Researcher: The target is a Rap1a immunity protein domain-containing protein from Erythrobacteraceae: MRAATLTIAAALAFAAPLHAQQGEDYTPAFSAEDDLDCAIFIGAIMAEMEAEMTPDNQIGLTSALTYFVGRYEAQRGTDLMQAFTDRYPVYLQRNPAEIEQTCSVRMRSFAARLQVSGSALTRLQPPRPAQQGDTAPQE

The starting antibody Fv, numbered sequentially along each chain, is: VH: QITLKESGPTLVKPTQTLTLTCTFSGFSLTPTVVGVSWIRQPPGKALEWLALIYGNDNKINNPSLKSRLTVTKDTSKNQVVLTMTNMDPVDTATYYCARIQIFLGLLYWGQGTLVTVSS VL: DIQMTQSPSSLSTSVGDRVTITCRASQGKNGQYAWYQQKPGKAPKLLIYEATWRQSGVASRFSGSGSGTDFTFTISSLQPEDVATYFCQQFNANGTTFGQGTKLEIK

Co-folded model of the target and the binder:
Amino acid sequence: MRAATLTIAAALAFAAPLHAQQGEDYTPAFSAEDDLDCAIFIGAIMAEMEAEMTPDNQIGLTSALTYFVGRYEAQRGTDLMQAFTDRYPVYLQRNPAEIEQTCSVRMRSFAARLQVSGSALTRLQPPRPAQQGDTAPQE
Amino acid sequence: QITLKESGPTLVKPTQTLTLTCTFSGFSLTPTVVGVSWIRQPPGKALEWLALIYGNDNKINNPSLKSRLTVTKDTSKNQVVLTMTNMDPVDTATYYCARIQIFLGLLYWGQGTLVTVSS
Amino acid sequence: DIQMTQSPSSLSTSVGDRVTITCRASQGKNGQYAWYQQKPGKAPKLLIYEATWRQSGVASRFSGSGSGTDFTFTISSLQPEDVATYFCQQFNANGTTFGQGTKLEIK
Repeated sequence: MRAATLTIAAALAFAAPLHAQQGEDYTPAFSAEDDLDCAIFIGAIMAEMEAEMTPDNQIGLTSALTYFVGRYEAQRGTDLMQAFTDRYPVYLQRNPAEIEQTCSVRMRSFAARLQVSGSALTRLQPPRPAQQGDTAPQE
Repeated sequence: QITLKESGPTLVKPTQTLTLTCTFSGFSLTPTVVGVSWIRQPPGKALEWLALIYGNDNKINNPSLKSRLTVTKDTSKNQVVLTMTNMDPVDTATYYCARIQIFLGLLYWGQGTLVTVSS
Repeated sequence: DIQMTQSPSSLSTSVGDRVTITCRASQGKNGQYAWYQQKPGKAPKLLIYEATWRQSGVASRFSGSGSGTDFTFTISSLQPEDVATYFCQQFNANGTTFGQGTKLEIK
């Protein structure tokens, strides 16, 4: 569990832009529907970027997608098909550049918090045991 | 393969209206995060954006040229049309159309067409 | 209405040198930023999007950084093929603006 947690945090920090922690300060006042709009937006971006996607960018966008879906589900429950079906017509009428501005700030804030947390956890990692506690003679 | 190509007149007289057509292939203007942008570049000078039109027909014109610009699309023909009124010699430039994708920006550009405005 | 100030307007330096180009927006803290390379007679080529994300196929010597309204483009070690004019661009909900460009040459 600790190794898997550290690996996930390190992978997300590596996949995120190096300057994510320099992003705009974020104050959470967004609705579950705003979170859902960001999830829809990221899905649309990924669908249109398939040939232009790098592995690092794919990890970053997938991580952000799951972040926004997780936030939505924590507030409204897990019927995602109904949620997307109800919200999609509203989403389609919004200005995509406005959605991008808002969601990108939130994505950068999340990536920065993960990077800081990952670094802190790495610092707390126990010293690696000498040869996994292997003190037996090696003859 | 994503491609875009600008077509229209290469010589326009002052006061006339310029109409340029961007014909594209390899993508659809249905996704709301996808659009077409018009950009111009006078010889030896900086790029200047003119207009944006997205898949949901959201349109944004450069405010310095707003009254002169109209952008429309015909999704059945894979075309976007720019109309610019009251042309002047200072509008002489290479005009580009480019595919915009929100987040990614302007990855795919047409080759550009030089429009000269003179009497 | 966003004004973009890009500097320097031109730069002449040597192969292997570090190149730094800056772009300042008058406003638009939450805007998307991109960097383009343009060679004579060609359309611009996207290098960096979202301020720091390198486009697929772009060499690792190219990078972008910055926050708020101040953004930087860096070539860590200039190569002969990097001679070009470079442009920054900011997107926001109300449109987009390009910087004035930086002509990069090799001594």

Where do they meet?

Modeller: On a mostly helical surface. Heavy CDR3 covers hydrophobic target residues F41, I45, M49, L61 and M107, with acidic E48, E52 and E100 nearby. Heavy CDR1 and CDR2 reach target L92 to P96, while the light chain touches target N57, Q101 and R108. All structures and outcomes here are computed, with no experimental check.

Researcher: Heavy L107 rests against target E52. Would L107I mature affinity?

Modeller: No, predicted affinity stays flat. Isoleucine keeps that contact.

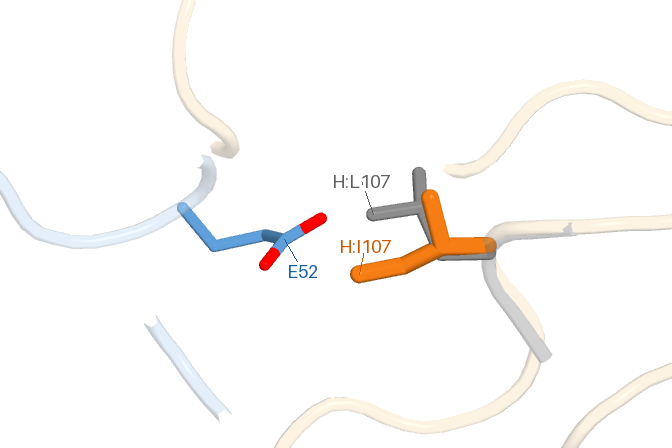
Heavy L107I beside target E52, with the old side chain gray, the new one orange and target residues blue. Here and below, any dashes link polar atoms that lie close in one sampled model; a bond that most other predictions lack is treated as absent in the text.

Researcher: Heavy F103 sits against target I45, L61 and M107. Is the binder improved by F103L?

Modeller: It appears not; predicted binding worsens. The variant cannot be placed reliably, so I can only infer that leucine fills this patch less well.

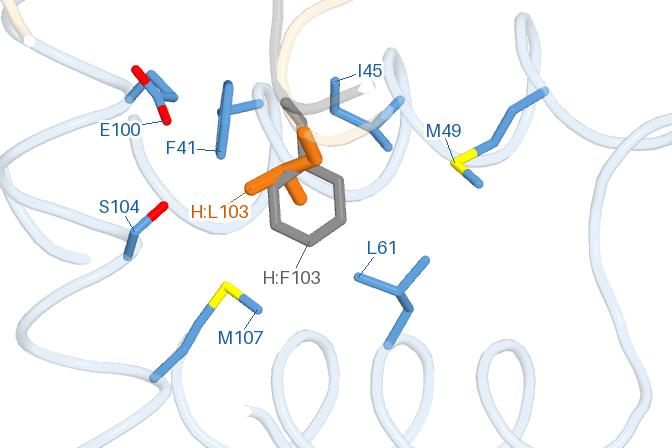
Heavy F103L with target I45, L61 and M107.

Researcher: Light W53 touches target P17, N57 and L61. How does W53M affect recognition?

Modeller: Modelled recognition looks essentially the same. Methionine only grazes target N57, suggesting the tryptophan contacts are dispensable.

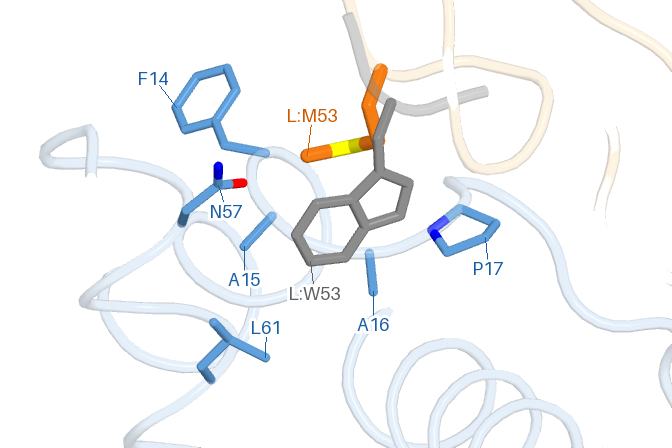
Light W53M with target P17, N57 and L61.

Researcher: Heavy T32, in CDR1, contacts target L92. Would T32P be affinity-maturing?

Modeller: No, computed affinity is level. Proline touches target L92 and adds P96, apparently too little to matter.

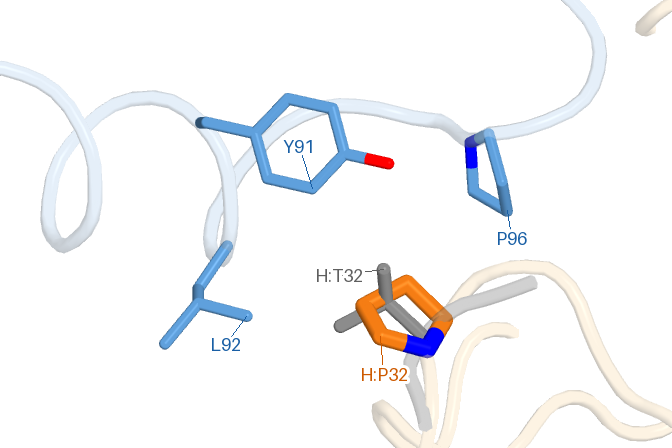
Heavy T32P with target Y91, L92 and P96.

Researcher: Heavy I102 meets target F41, P96, A97 and E100. Does I102E improve the binder?

Modeller: It appears not; binding is predicted to weaken. No dependable placement emerges, but a carboxylate probably sits poorly between target F41 and acidic E100.

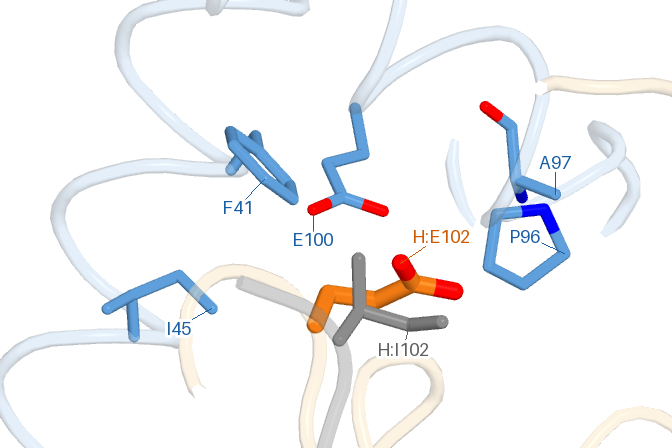
Heavy I102E with target F41, P96, A97 and E100.

Researcher: Back at heavy L107, against target E52, what does L107F do to recognition?

Modeller: Predicted recognition is much the same. The ring keeps that contact. Light Q32 gains a hydrogen bond to target E100, perhaps offset by packing lost elsewhere.

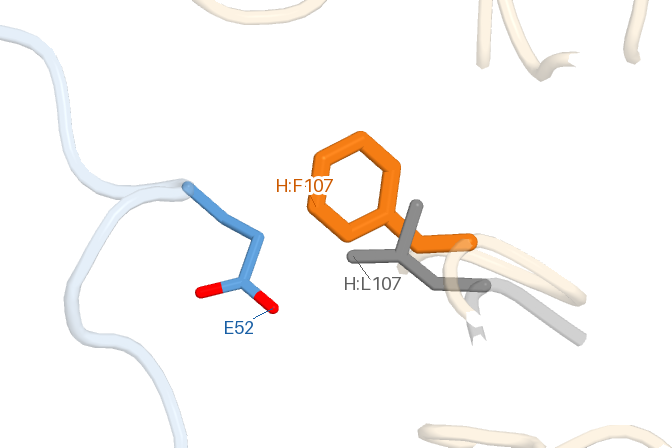
Heavy L107F with target E52.

Researcher: Would heavy I102P, replacing the isoleucine against target F41, P96, A97 and E100, mature affinity?

Modeller: Yes, predicted affinity rises greatly, making this the best design so far. The binder shifts, and proline lies against target F41, I45 and M49. Heavy T32 gains a hydrogen bond to target Y91, while heavy R99 loses its salt bridge to target E48. Proline's rigid ring may hold CDR3 in a shape that suits the hydrophobic patch. I102P carries forward.

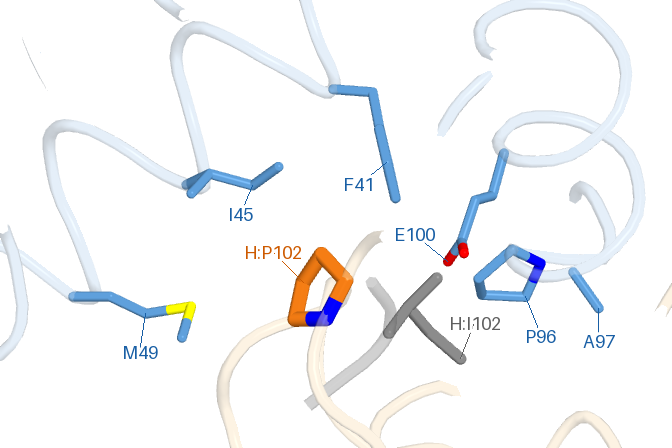
Heavy I102P with target F41, I45, M49 and E100.

Researcher: Light N30 now touches target Y26 and V105. Is N30L an improvement?

Modeller: It appears not; expected binding is unchanged. Leucine contacts target Q101, with a backbone hydrogen bond, while heavy T32 loses its bond to target Y91, possibly an even trade.

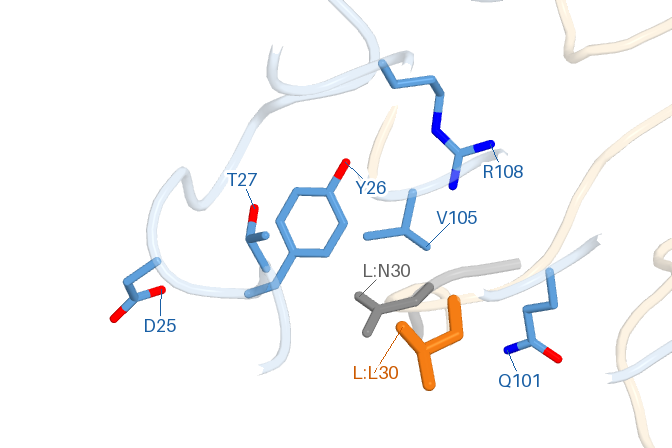
Light N30L with target Y26, Q101 and V105.

Researcher: Heavy Y54, in CDR2, lies on target P96 and A97. Could you help me understand the effect of Y54F?

Modeller: Predicted recognition suffers badly. The ring keeps both contacts, but the binder shifts, losing the heavy T32 bond to target Y91 and a heavy R99 salt bridge to target E52. The contacts do not explain why the hydroxyl matters so much.

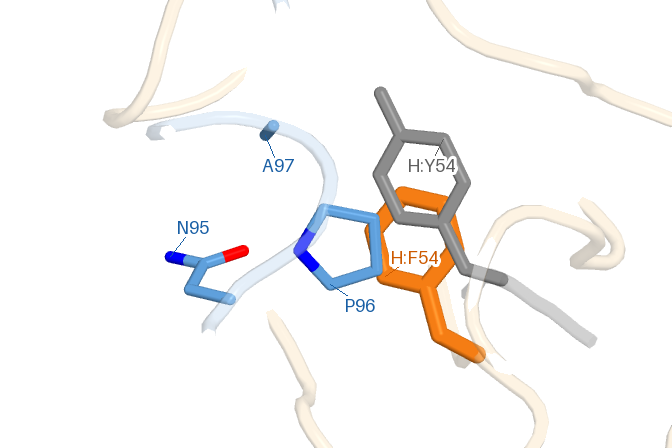
Heavy Y54F with target N95, P96 and A97.

Researcher: Heavy P31 leans on target E48. Would P31E count as affinity-maturing?

Modeller: No, it erodes predicted affinity. The glutamate sits close to target E48, so repulsion is a likely cause. Hydrogen bonds to target Q93 and N95 also disappear.

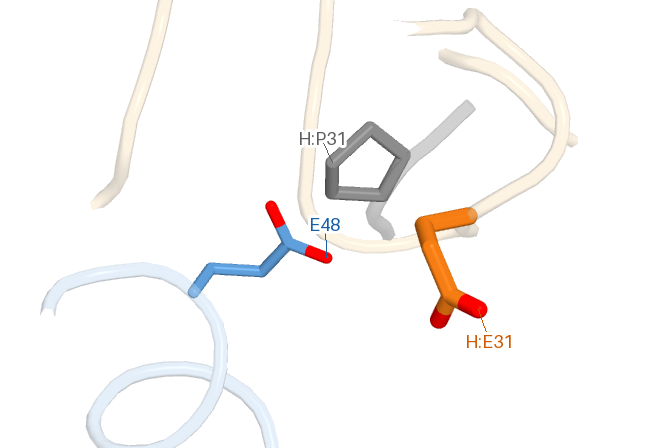
Heavy P31E with target E48.

Researcher: Light N92, in CDR3, only brushes target A97 and Q101. Is the binder improved by N92L?

Modeller: It appears not; predicted binding holds steady. Leucine just skims target Q101, probably burying little surface.

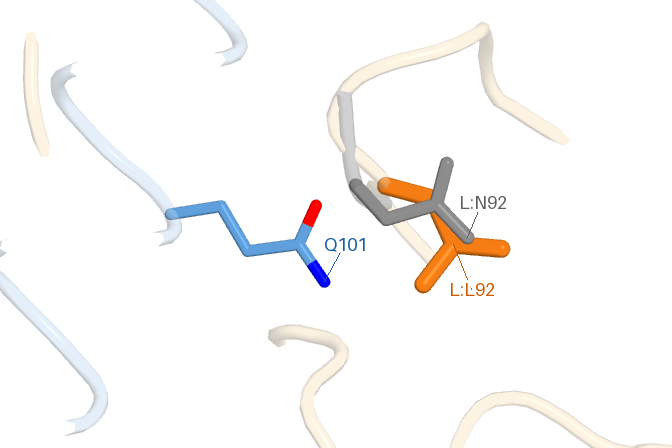
Light N92L with target Q101.

Researcher: Heavy F103 now contacts target F41, I45, E100, S104 and M107, with a backbone hydrogen bond to E100. How does F103T affect recognition?

Modeller: Modelled recognition suffers. The binder shifts, and threonine reaches only target I45 and M49. Together with F103L, this suggests that the site needs a large aromatic side chain.

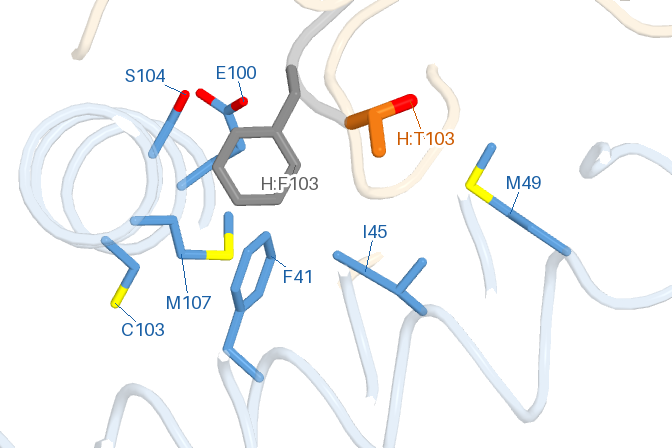
Heavy F103T with target F41, I45, M49 and M107.

Researcher: Heavy P102 nestles against target F41, I45 and M49. Would P102T mature affinity?

Modeller: No, computed affinity falls. Threonine touches target F41 and E100 but leaves I45 and M49 as the binder moves, and heavy N58 loses hydrogen bonds to the target backbone. Proline's shape and nonpolar surface are probably both missed.

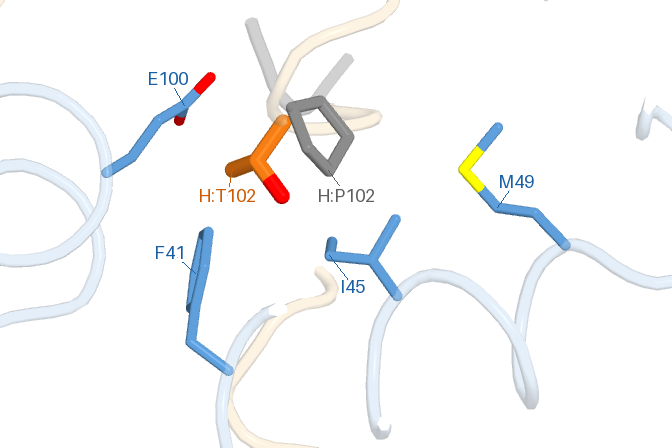
Heavy P102T with target F41, I45, M49 and E100.

Researcher: Heavy T32 hydrogen-bonds to target Y91. Does T32I improve the binder?

Modeller: It appears so; predicted binding strengthens. Isoleucine trades that bond for packing against target Y91, L92 and P96, and heavy F103 gains contact with target L61. Isoleucine may cover this nonpolar patch more fully than threonine or proline, although T32P belongs to a different background. The best design so far now carries heavy T32I+I102P.

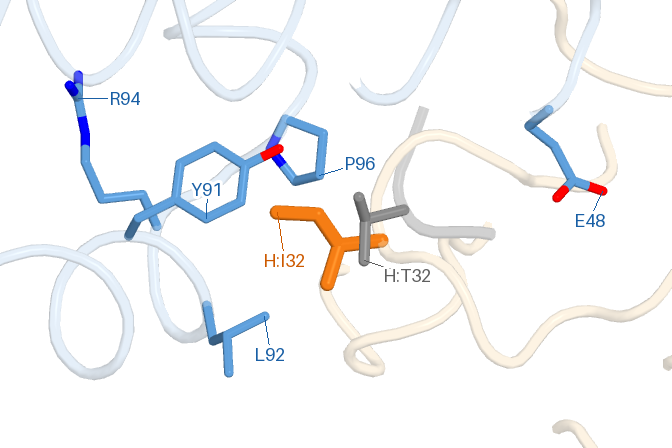
Heavy T32I with target Y91, L92 and P96.

Researcher: In that design, heavy P102 touches target F41, I45, M49 and E100. What does P102E do to recognition?

Modeller: Recognition is predicted to suffer severely. Glutamate keeps target F41 and E100 but loses I45 and M49. Repulsion from target E100 probably compounds the loss of proline's fit.

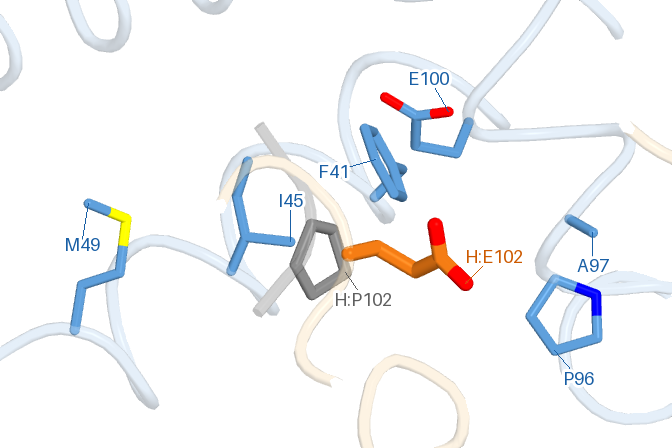
Heavy P102E with target F41, I45, M49 and E100.

Researcher: Heavy L104 rests on target M49. Would L104I be affinity-maturing?

Modeller: No, expected affinity stays flat. Isoleucine only grazes target N57, and packing on target M49 is lost. A regained salt bridge from heavy R99 to target E52 may compensate.

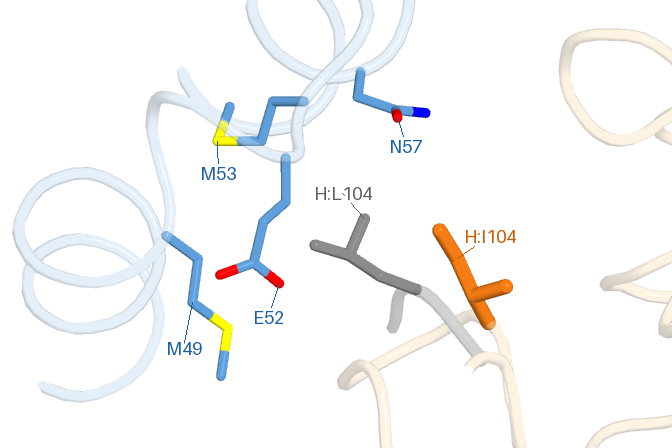
Heavy L104I with target M49, E52 and N57.

Researcher: Light N30 here contacts target Q101 and V105. Is the binder improved by N30I?

Modeller: It appears not; modelled binding is about the same. A backbone hydrogen bond to target R108 replaces those contacts. As with N30L, the position seems tolerant.

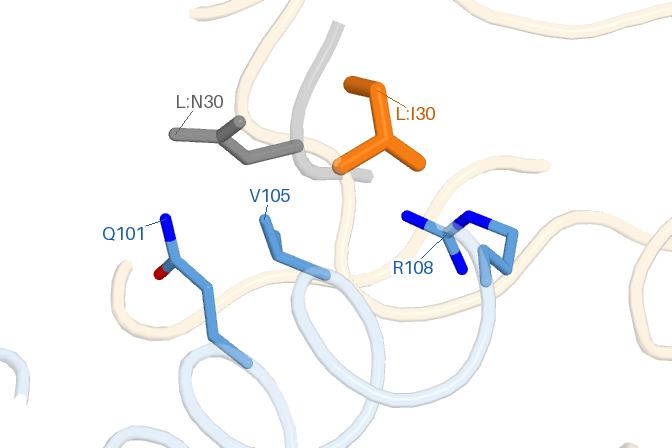
Light N30I with target Q101, V105 and R108.

Researcher: Which design is best overall?

Modeller: Heavy T32I+I102P, which has a confidently modelled interface and is predicted to bind far better than the start: VH: QITLKESGPTLVKPTQTLTLTCTFSGFSLTPIVVGVSWIRQPPGKALEWLALIYGNDNKINNPSLKSRLTVTKDTSKNQVVLTMTNMDPVDTATYYCARIQPFLGLLYWGQGTLVTVSS VL: DIQMTQSPSSLSTSVGDRVTITCRASQGKNGQYAWYQQKPGKAPKLLIYEATWRQSGVASRFSGSGSGTDFTFTISSLQPEDVATYFCQQFNANGTTFGQGTKLEIK

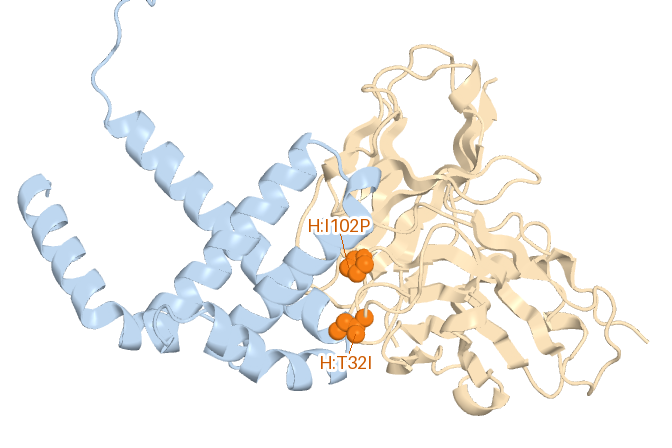
The whole final complex, target pale blue and binder pale orange, with heavy T32I+I102P as orange spheres.

Researcher: What does this target want from a binder?

Modeller: The predictions favor a hydrophobic core built from heavy CDR3: proline at heavy 102 against target F41, I45 and M49, and phenylalanine at heavy 103 reaching target L61 and M107. Alongside, they favor isoleucine at heavy 32 over target Y91, L92 and P96, and tyrosine, hydroxyl included, at heavy 54.

They disfavor smaller side chains at heavy 103, threonine in place of heavy P102, and glutamate at heavy 31 or 102, near target E48 and E100. A salt bridge alone is a poor guide, since the one from heavy R99 to target E48 returns in several variants predicted to bind worse. The substitutions at heavy 104 and 107 and light 30, 53 and 92 make little predicted difference.